Substitutions in a nanobody modelled against a Bartonella DUF2293 protein

A tryptophan on a helix, with isoleucine and leucine close by, marked the site addressed by a 122-residue nanobody on a DUF2293 domain-containing protein from unclassified Bartonella. Around it lay further helices and loops rich in basic residues. All structures were modelled, and every statement about binding is a prediction drawn from those models, not a measurement.

Target sequence (possibly one domain of the protein): MTTKRNETHSKILTKLFPAIPFIDAEAIKEAVTAKHLRKFPPSIAIWLAAIAYIRHSYTDYDQLRDDGYDRDSALHFVRDSINETLTIWRSSRYLEDDEEQQLI

Starting nanobody: QVQLQESGGGLVQAGGSLRLSCAASGRTDSIYIMGWFRQAPGKEREFVAAVDFNTYRIYNADSVKGRFTISRDNAKNTVSLQMNSLKPEDTAVYYCAAFVYDRDTGEEYDYWGQGTQVTVSS

Residues were numbered sequentially along each chain, not by an antibody scheme. All substitutions were in the nanobody, and each trial was built on and compared with the reference, the best design up to that point.

In trial 1, Asp110Trp in CDR3 was predicted to disfavor binding. The aspartate had formed a salt bridge with target Lys39, which tryptophan could not supply. The variant could not be placed reliably on the target, so the effects of lost charge and added bulk could not be separated.

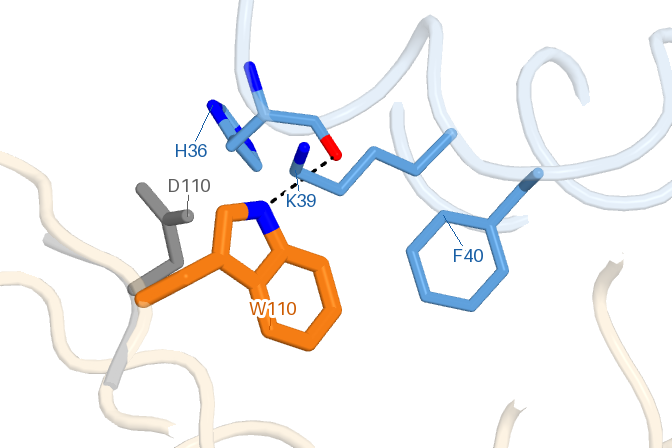
Asp110Trp near target His36, Lys39 and Phe40, with the old side chain in gray, the new one in orange and target residues in blue. Each close-up shows one of several predicted models, with close polar atoms joined by dashes; the description keeps to bonds found in a majority of the models.

Following Val51Gln + Tyr56Gln + Arg103Leu in trial 2, the nanobody was expected to bind less tightly. Its CDR2 residues Val51 and Tyr56 had only grazed the target, whereas Arg103 in CDR3 had lain against target Arg65 and formed a salt bridge with Asp66. Losing that bridge was a plausible cause, but three residues changed together and the modelled complex was uncertain.

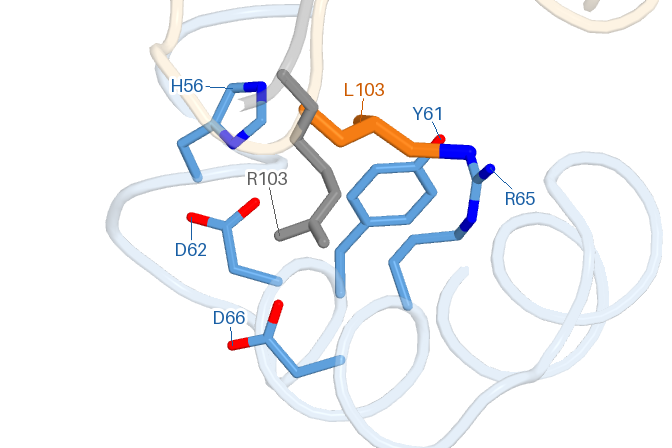
Arg103Leu near target Asp62, Arg65 and Asp66.

For Ile58Pro in CDR2, trial 3, the predicted binding verdict was a worsening. The isoleucine had rested against target Leu103. No dependable binding mode emerged, but proline restricts the backbone and may have disturbed the nanobody segment running from Arg57 to Tyr59.

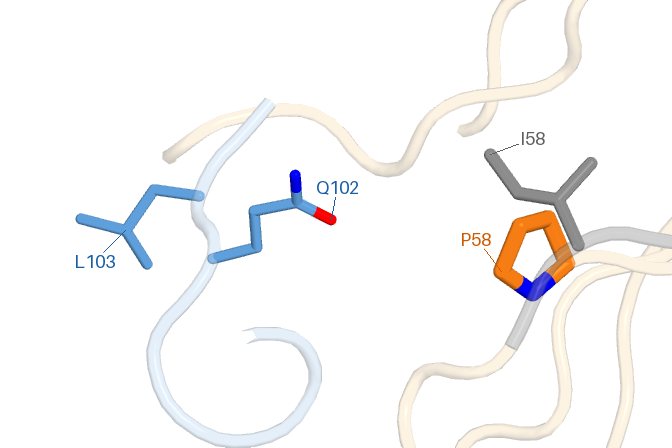
Ile58Pro near target Gln102 and Leu103.

Adding Tyr59Asn in trial 4 was expected to make binding weaker. This CDR2 tyrosine had covered target Ile44, Trp47 and Leu48 and hydrogen-bonded to Trp47. The variant's placement was uncertain, though a small amide would probably leave much of that hydrophobic patch uncovered.

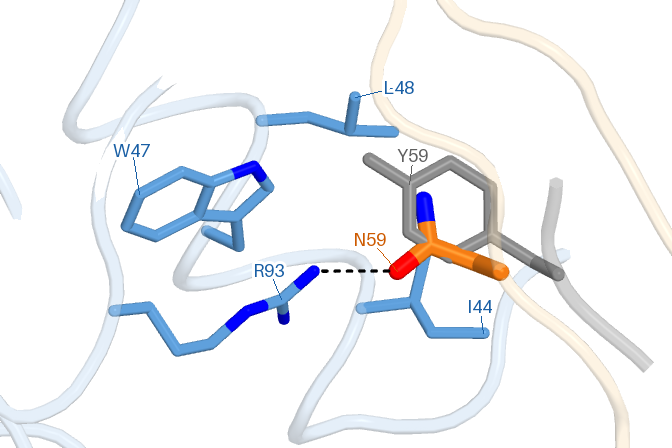
Tyr59Asn near target Ile44, Trp47 and Leu48.

Where Arg103Trp was made, in trial 5, predicted affinity slipped. The substitution removed the charge that had paired with target Asp66, and again no reliable complex was obtained. With trial 2, this suggested that the salt bridge outweighed any repulsion from target Arg65.

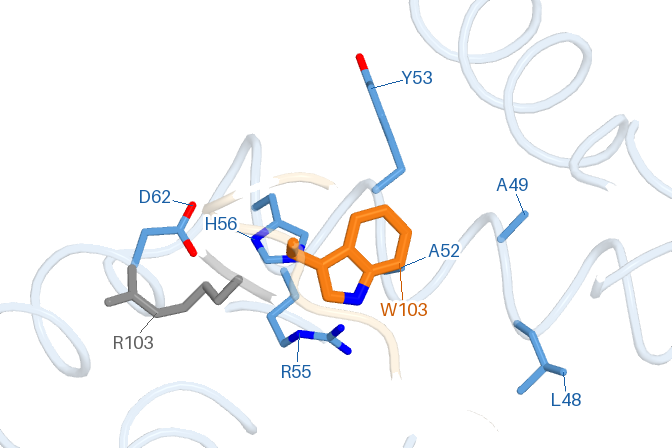
Arg103Trp, laid onto the earlier design's pose, near target Ala52, Tyr53, Arg55 and His56.

In trial 6, Thr55Val in CDR2 had a neutral influence on predicted binding. Both similarly sized side chains touched target Leu95, so the hydroxyl apparently mattered little. The starting design remained the reference.

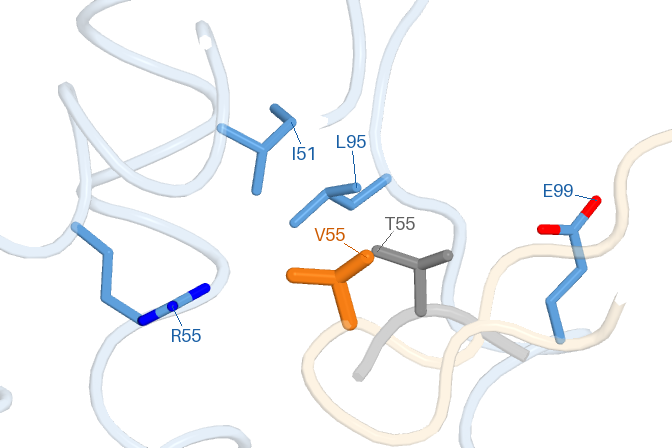
Thr55Val near target Ile51 and Leu95.

Following Glu108Tyr in trial 7, the nanobody was expected to bind much more tightly. The CDR3 glutamate had touched target His36 and hydrogen-bonded to it, whereas tyrosine kept only the packing. Nanobody Tyr32 and Phe99 also lost contacts with His36, and Phe37 with target Phe40. An aromatic ring may suit the histidine's flat face, but the contacts did not explain so large a gain. This variant became the reference.

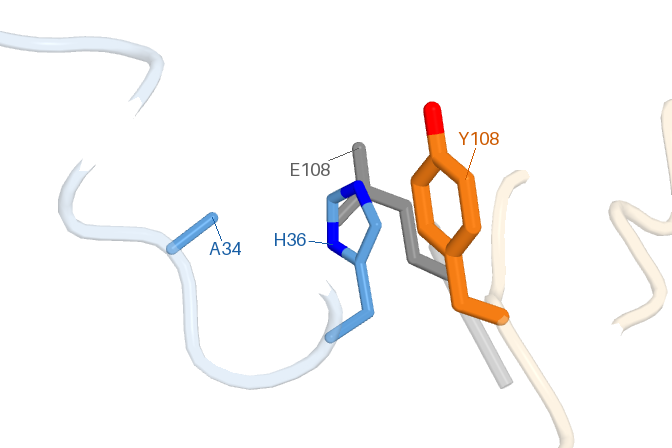
Glu108Tyr near target Ala34 and His36.

For Tyr56Lys + Arg57Tyr + Tyr108Lys, trial 8, the predicted verdict was steady. Nanobody Lys56 exchanged contact with target Asp98 for a salt bridge to Asp72. Tyr57 removed a positive charge from beside target Arg93, touched Trp47 and Leu95, and hydrogen-bonded to the Tyr94 backbone. Lys108 still lay against target His36. Gains and losses may have cancelled, and the set was not kept.

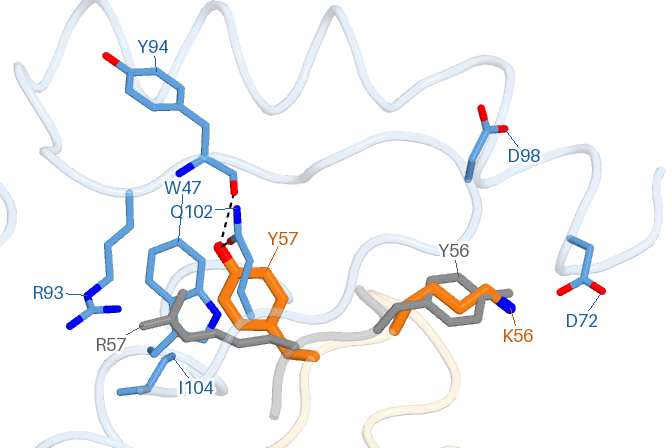
Arg57Tyr and Tyr56Lys near target Trp47, Asp72, Arg93, Tyr94 and Asp98.

Adding Thr55Val to the new reference in trial 9 was expected to make binding no different. Valine again touched target Leu95, as threonine had. A hydrogen bond appeared between nanobody Tyr56 and target Asp72 without evident benefit, and threonine stayed.

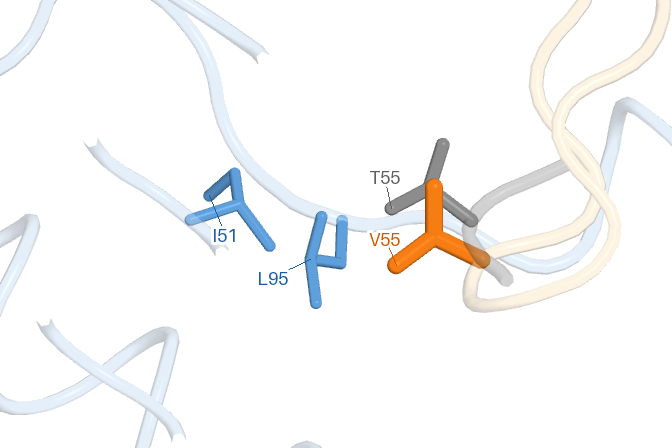
Thr55Val near target Ile51 and Leu95.

Where Arg57Gln was made in CDR2, in trial 10, predicted affinity climbed. The arginine had lain against target Trp47 and the like-charged Arg93. Glutamine kept the Trp47 contact and formed hydrogen bonds to that residue and the target's Tyr94 backbone. Relief of repulsion and better polar pairing probably both helped, and the substitution was carried forward.

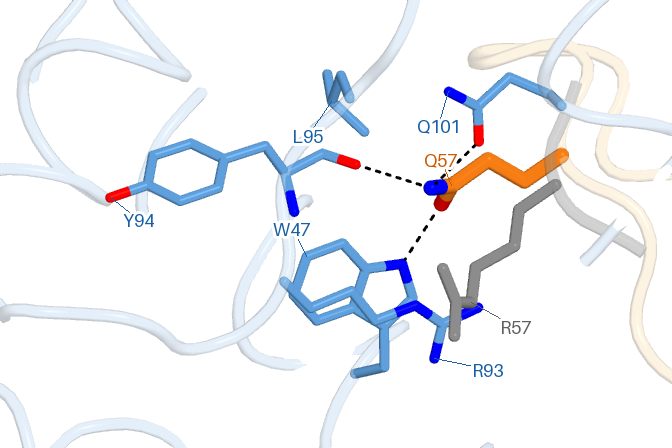
Arg57Gln near target Trp47, Arg93 and Tyr94.

In trial 11, Tyr108Gln was predicted to disfavor binding. Glutamine touched target His36 and hydrogen-bonded to it, much as the original glutamate had, and nanobody Tyr32 regained its bond to the histidine. These polar contacts apparently could not replace the ring, so tyrosine was retained.

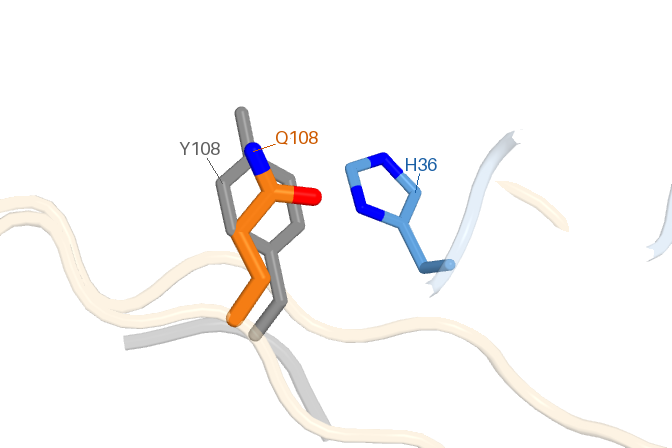
Tyr108Gln beside target His36.

Following Ile33Leu + Thr55Trp + Phe99Asn in trial 12, the nanobody was expected to bind more tightly. Leu33 in CDR1 kept the isoleucine's contacts with target Phe40 and Leu48. Where threonine had reached only target Leu95, Trp55 also met Ile51, Leu75, Arg79 and Ile82, filling a largely hydrophobic pocket. Asn99 in CDR3 still touched target Phe40, but replaced packing against Lys39 with hydrogen bonds to that lysine and the His36 backbone. Nanobody Asp110 also gained a salt bridge to target Lys35. The tryptophan was an attractive explanation, although it was never tested alone. All three substitutions entered the reference.

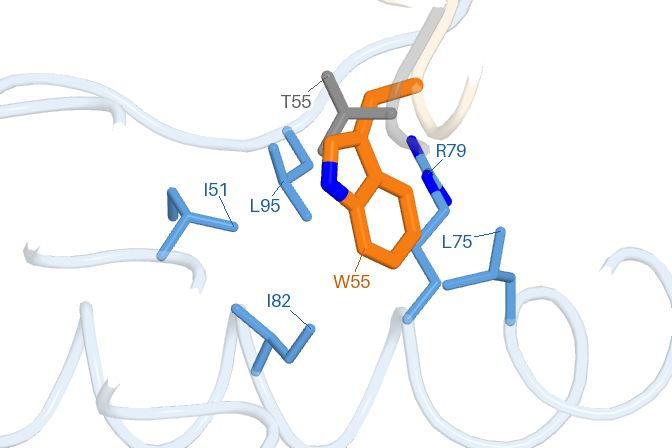
Thr55Trp among target Ile51, Leu75, Arg79, Ile82 and Leu95.

For Tyr56Arg, trial 13, the predicted verdict was steady. Tyrosine had only brushed target Gln101, and arginine came marginally into contact with Asp98 and Glu99 without forming a salt bridge. The position seemed peripheral, and the reference was unchanged.

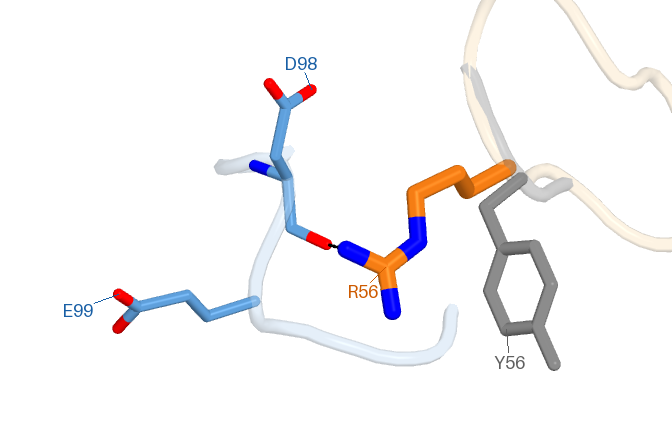
Tyr56Arg near target Asp98 and Glu99.

Adding Asn54Asp + Trp55Val + Tyr56Arg in trial 14 was expected to make binding weaker. Nanobody Asp54 traded contact with target Leu75 for salt bridges to Arg55 and Arg71, while Val55 reached only Leu95 and Arg56 remained marginal. Nanobody Gln57 lost its hydrogen bond to target Trp47, and Asp110 its bridge to Lys35. Since Tyr56Arg alone had been neutral, the emptied pocket was a likely cause, though the aspartate may have contributed. The set was dropped.

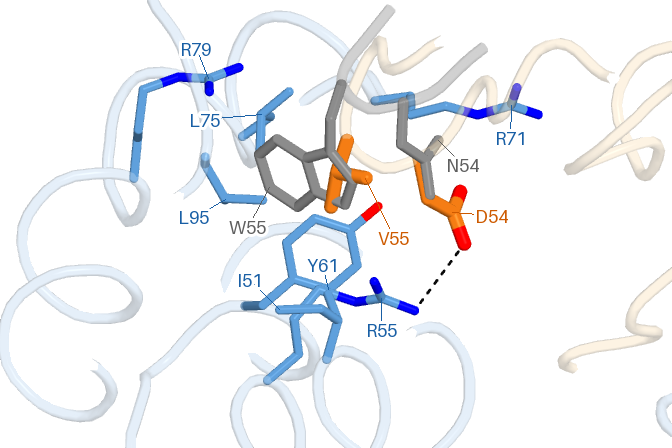
Trp55Val and Asn54Asp near target Ile51, Arg55, Arg71, Leu75 and Leu95.

Where Asp110Ile was made, in trial 15, predicted affinity climbed. Isoleucine kept the contact with target His36 but gave up the salt bridges to Lys35 and Lys39, and nanobody Asn99 lost its bond to Lys39. Exposed salt bridges can contribute little, and a nonpolar neighbor may have suited the histidine better. Tryptophan in trial 1 had perhaps been too bulky, although it was tried in a different background. The isoleucine variant became the reference.

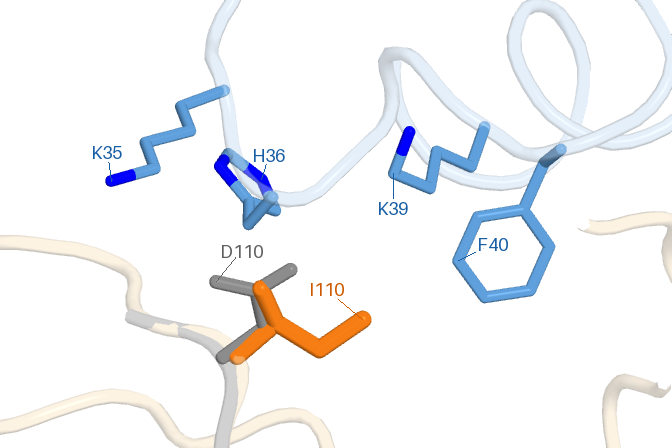
Asp110Ile near target Lys35, His36 and Lys39.

In trial 16, Ile110Val was predicted to disfavor binding. Valine touched target Lys39 as well as His36, and nanobody Asn99 recovered its bond to the lysine. However, nanobody Tyr101 lost contact with target His56, and Tyr108 lost hydrogen bonds to Arg55 and His56. The shorter side chain may have let CDR3 settle differently, and it was not adopted.

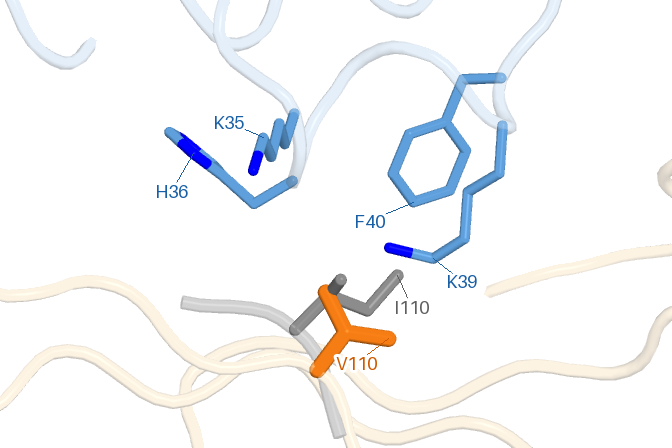
Ile110Val near target His36, Lys39 and Phe40.

The best design overall was that of trial 15, carrying Ile33Leu + Thr55Trp + Arg57Gln + Phe99Asn + Glu108Tyr + Asp110Ile. Its interface was modelled with confidence, and its predicted binding was far better than that of the starting nanobody.

Final nanobody: QVQLQESGGGLVQAGGSLRLSCAASGRTDSIYLMGWFRQAPGKEREFVAAVDFNWYQIYNADSVKGRFTISRDNAKNTVSLQMNSLKPEDTAVYYCAANVYDRDTGEYYIYWGQGTQVTVSS

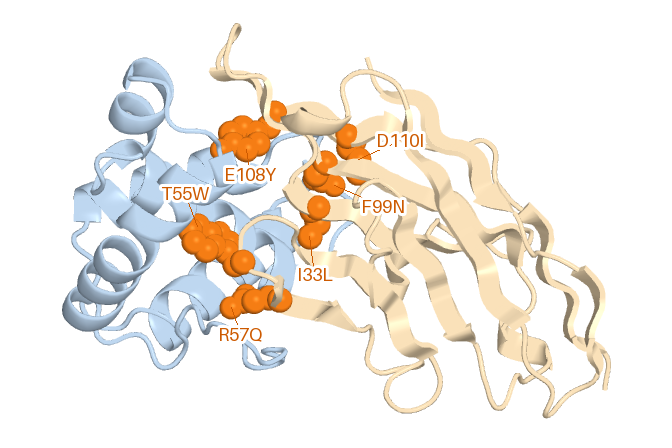
The final complex, with the target in pale blue, the nanobody in pale orange and side chains that differ from the start as orange spheres.

The predictions favored a binder that covered the target's hydrophobic surfaces with side chains of fitting size. In CDR2, this meant tyrosine at 59 over target Ile44, Trp47 and Leu48, a neutral hydrogen-bonding residue at 57 beside Trp47 and Tyr94, and probably a large aromatic at 55 in the pocket between Ile51 and Leu95. In CDR3, it meant tyrosine at 108 and isoleucine at 110 against target His36, with arginine kept at 103 for Asp66. Framework Phe37, Phe47 and Trp112, never varied, lay against the target's Lys39 to Pro41 loop, while nanobody position 56 tolerated change.

The models argued against a positive charge beside target Arg93, proline at nanobody position 58, a small amide at 59, glutamate or glutamine at 108, and tryptophan or valine in place of the favored isoleucine at 110. Despite the basic site, salt bridges to the target's lysines and arginines were a poor guide to predicted affinity.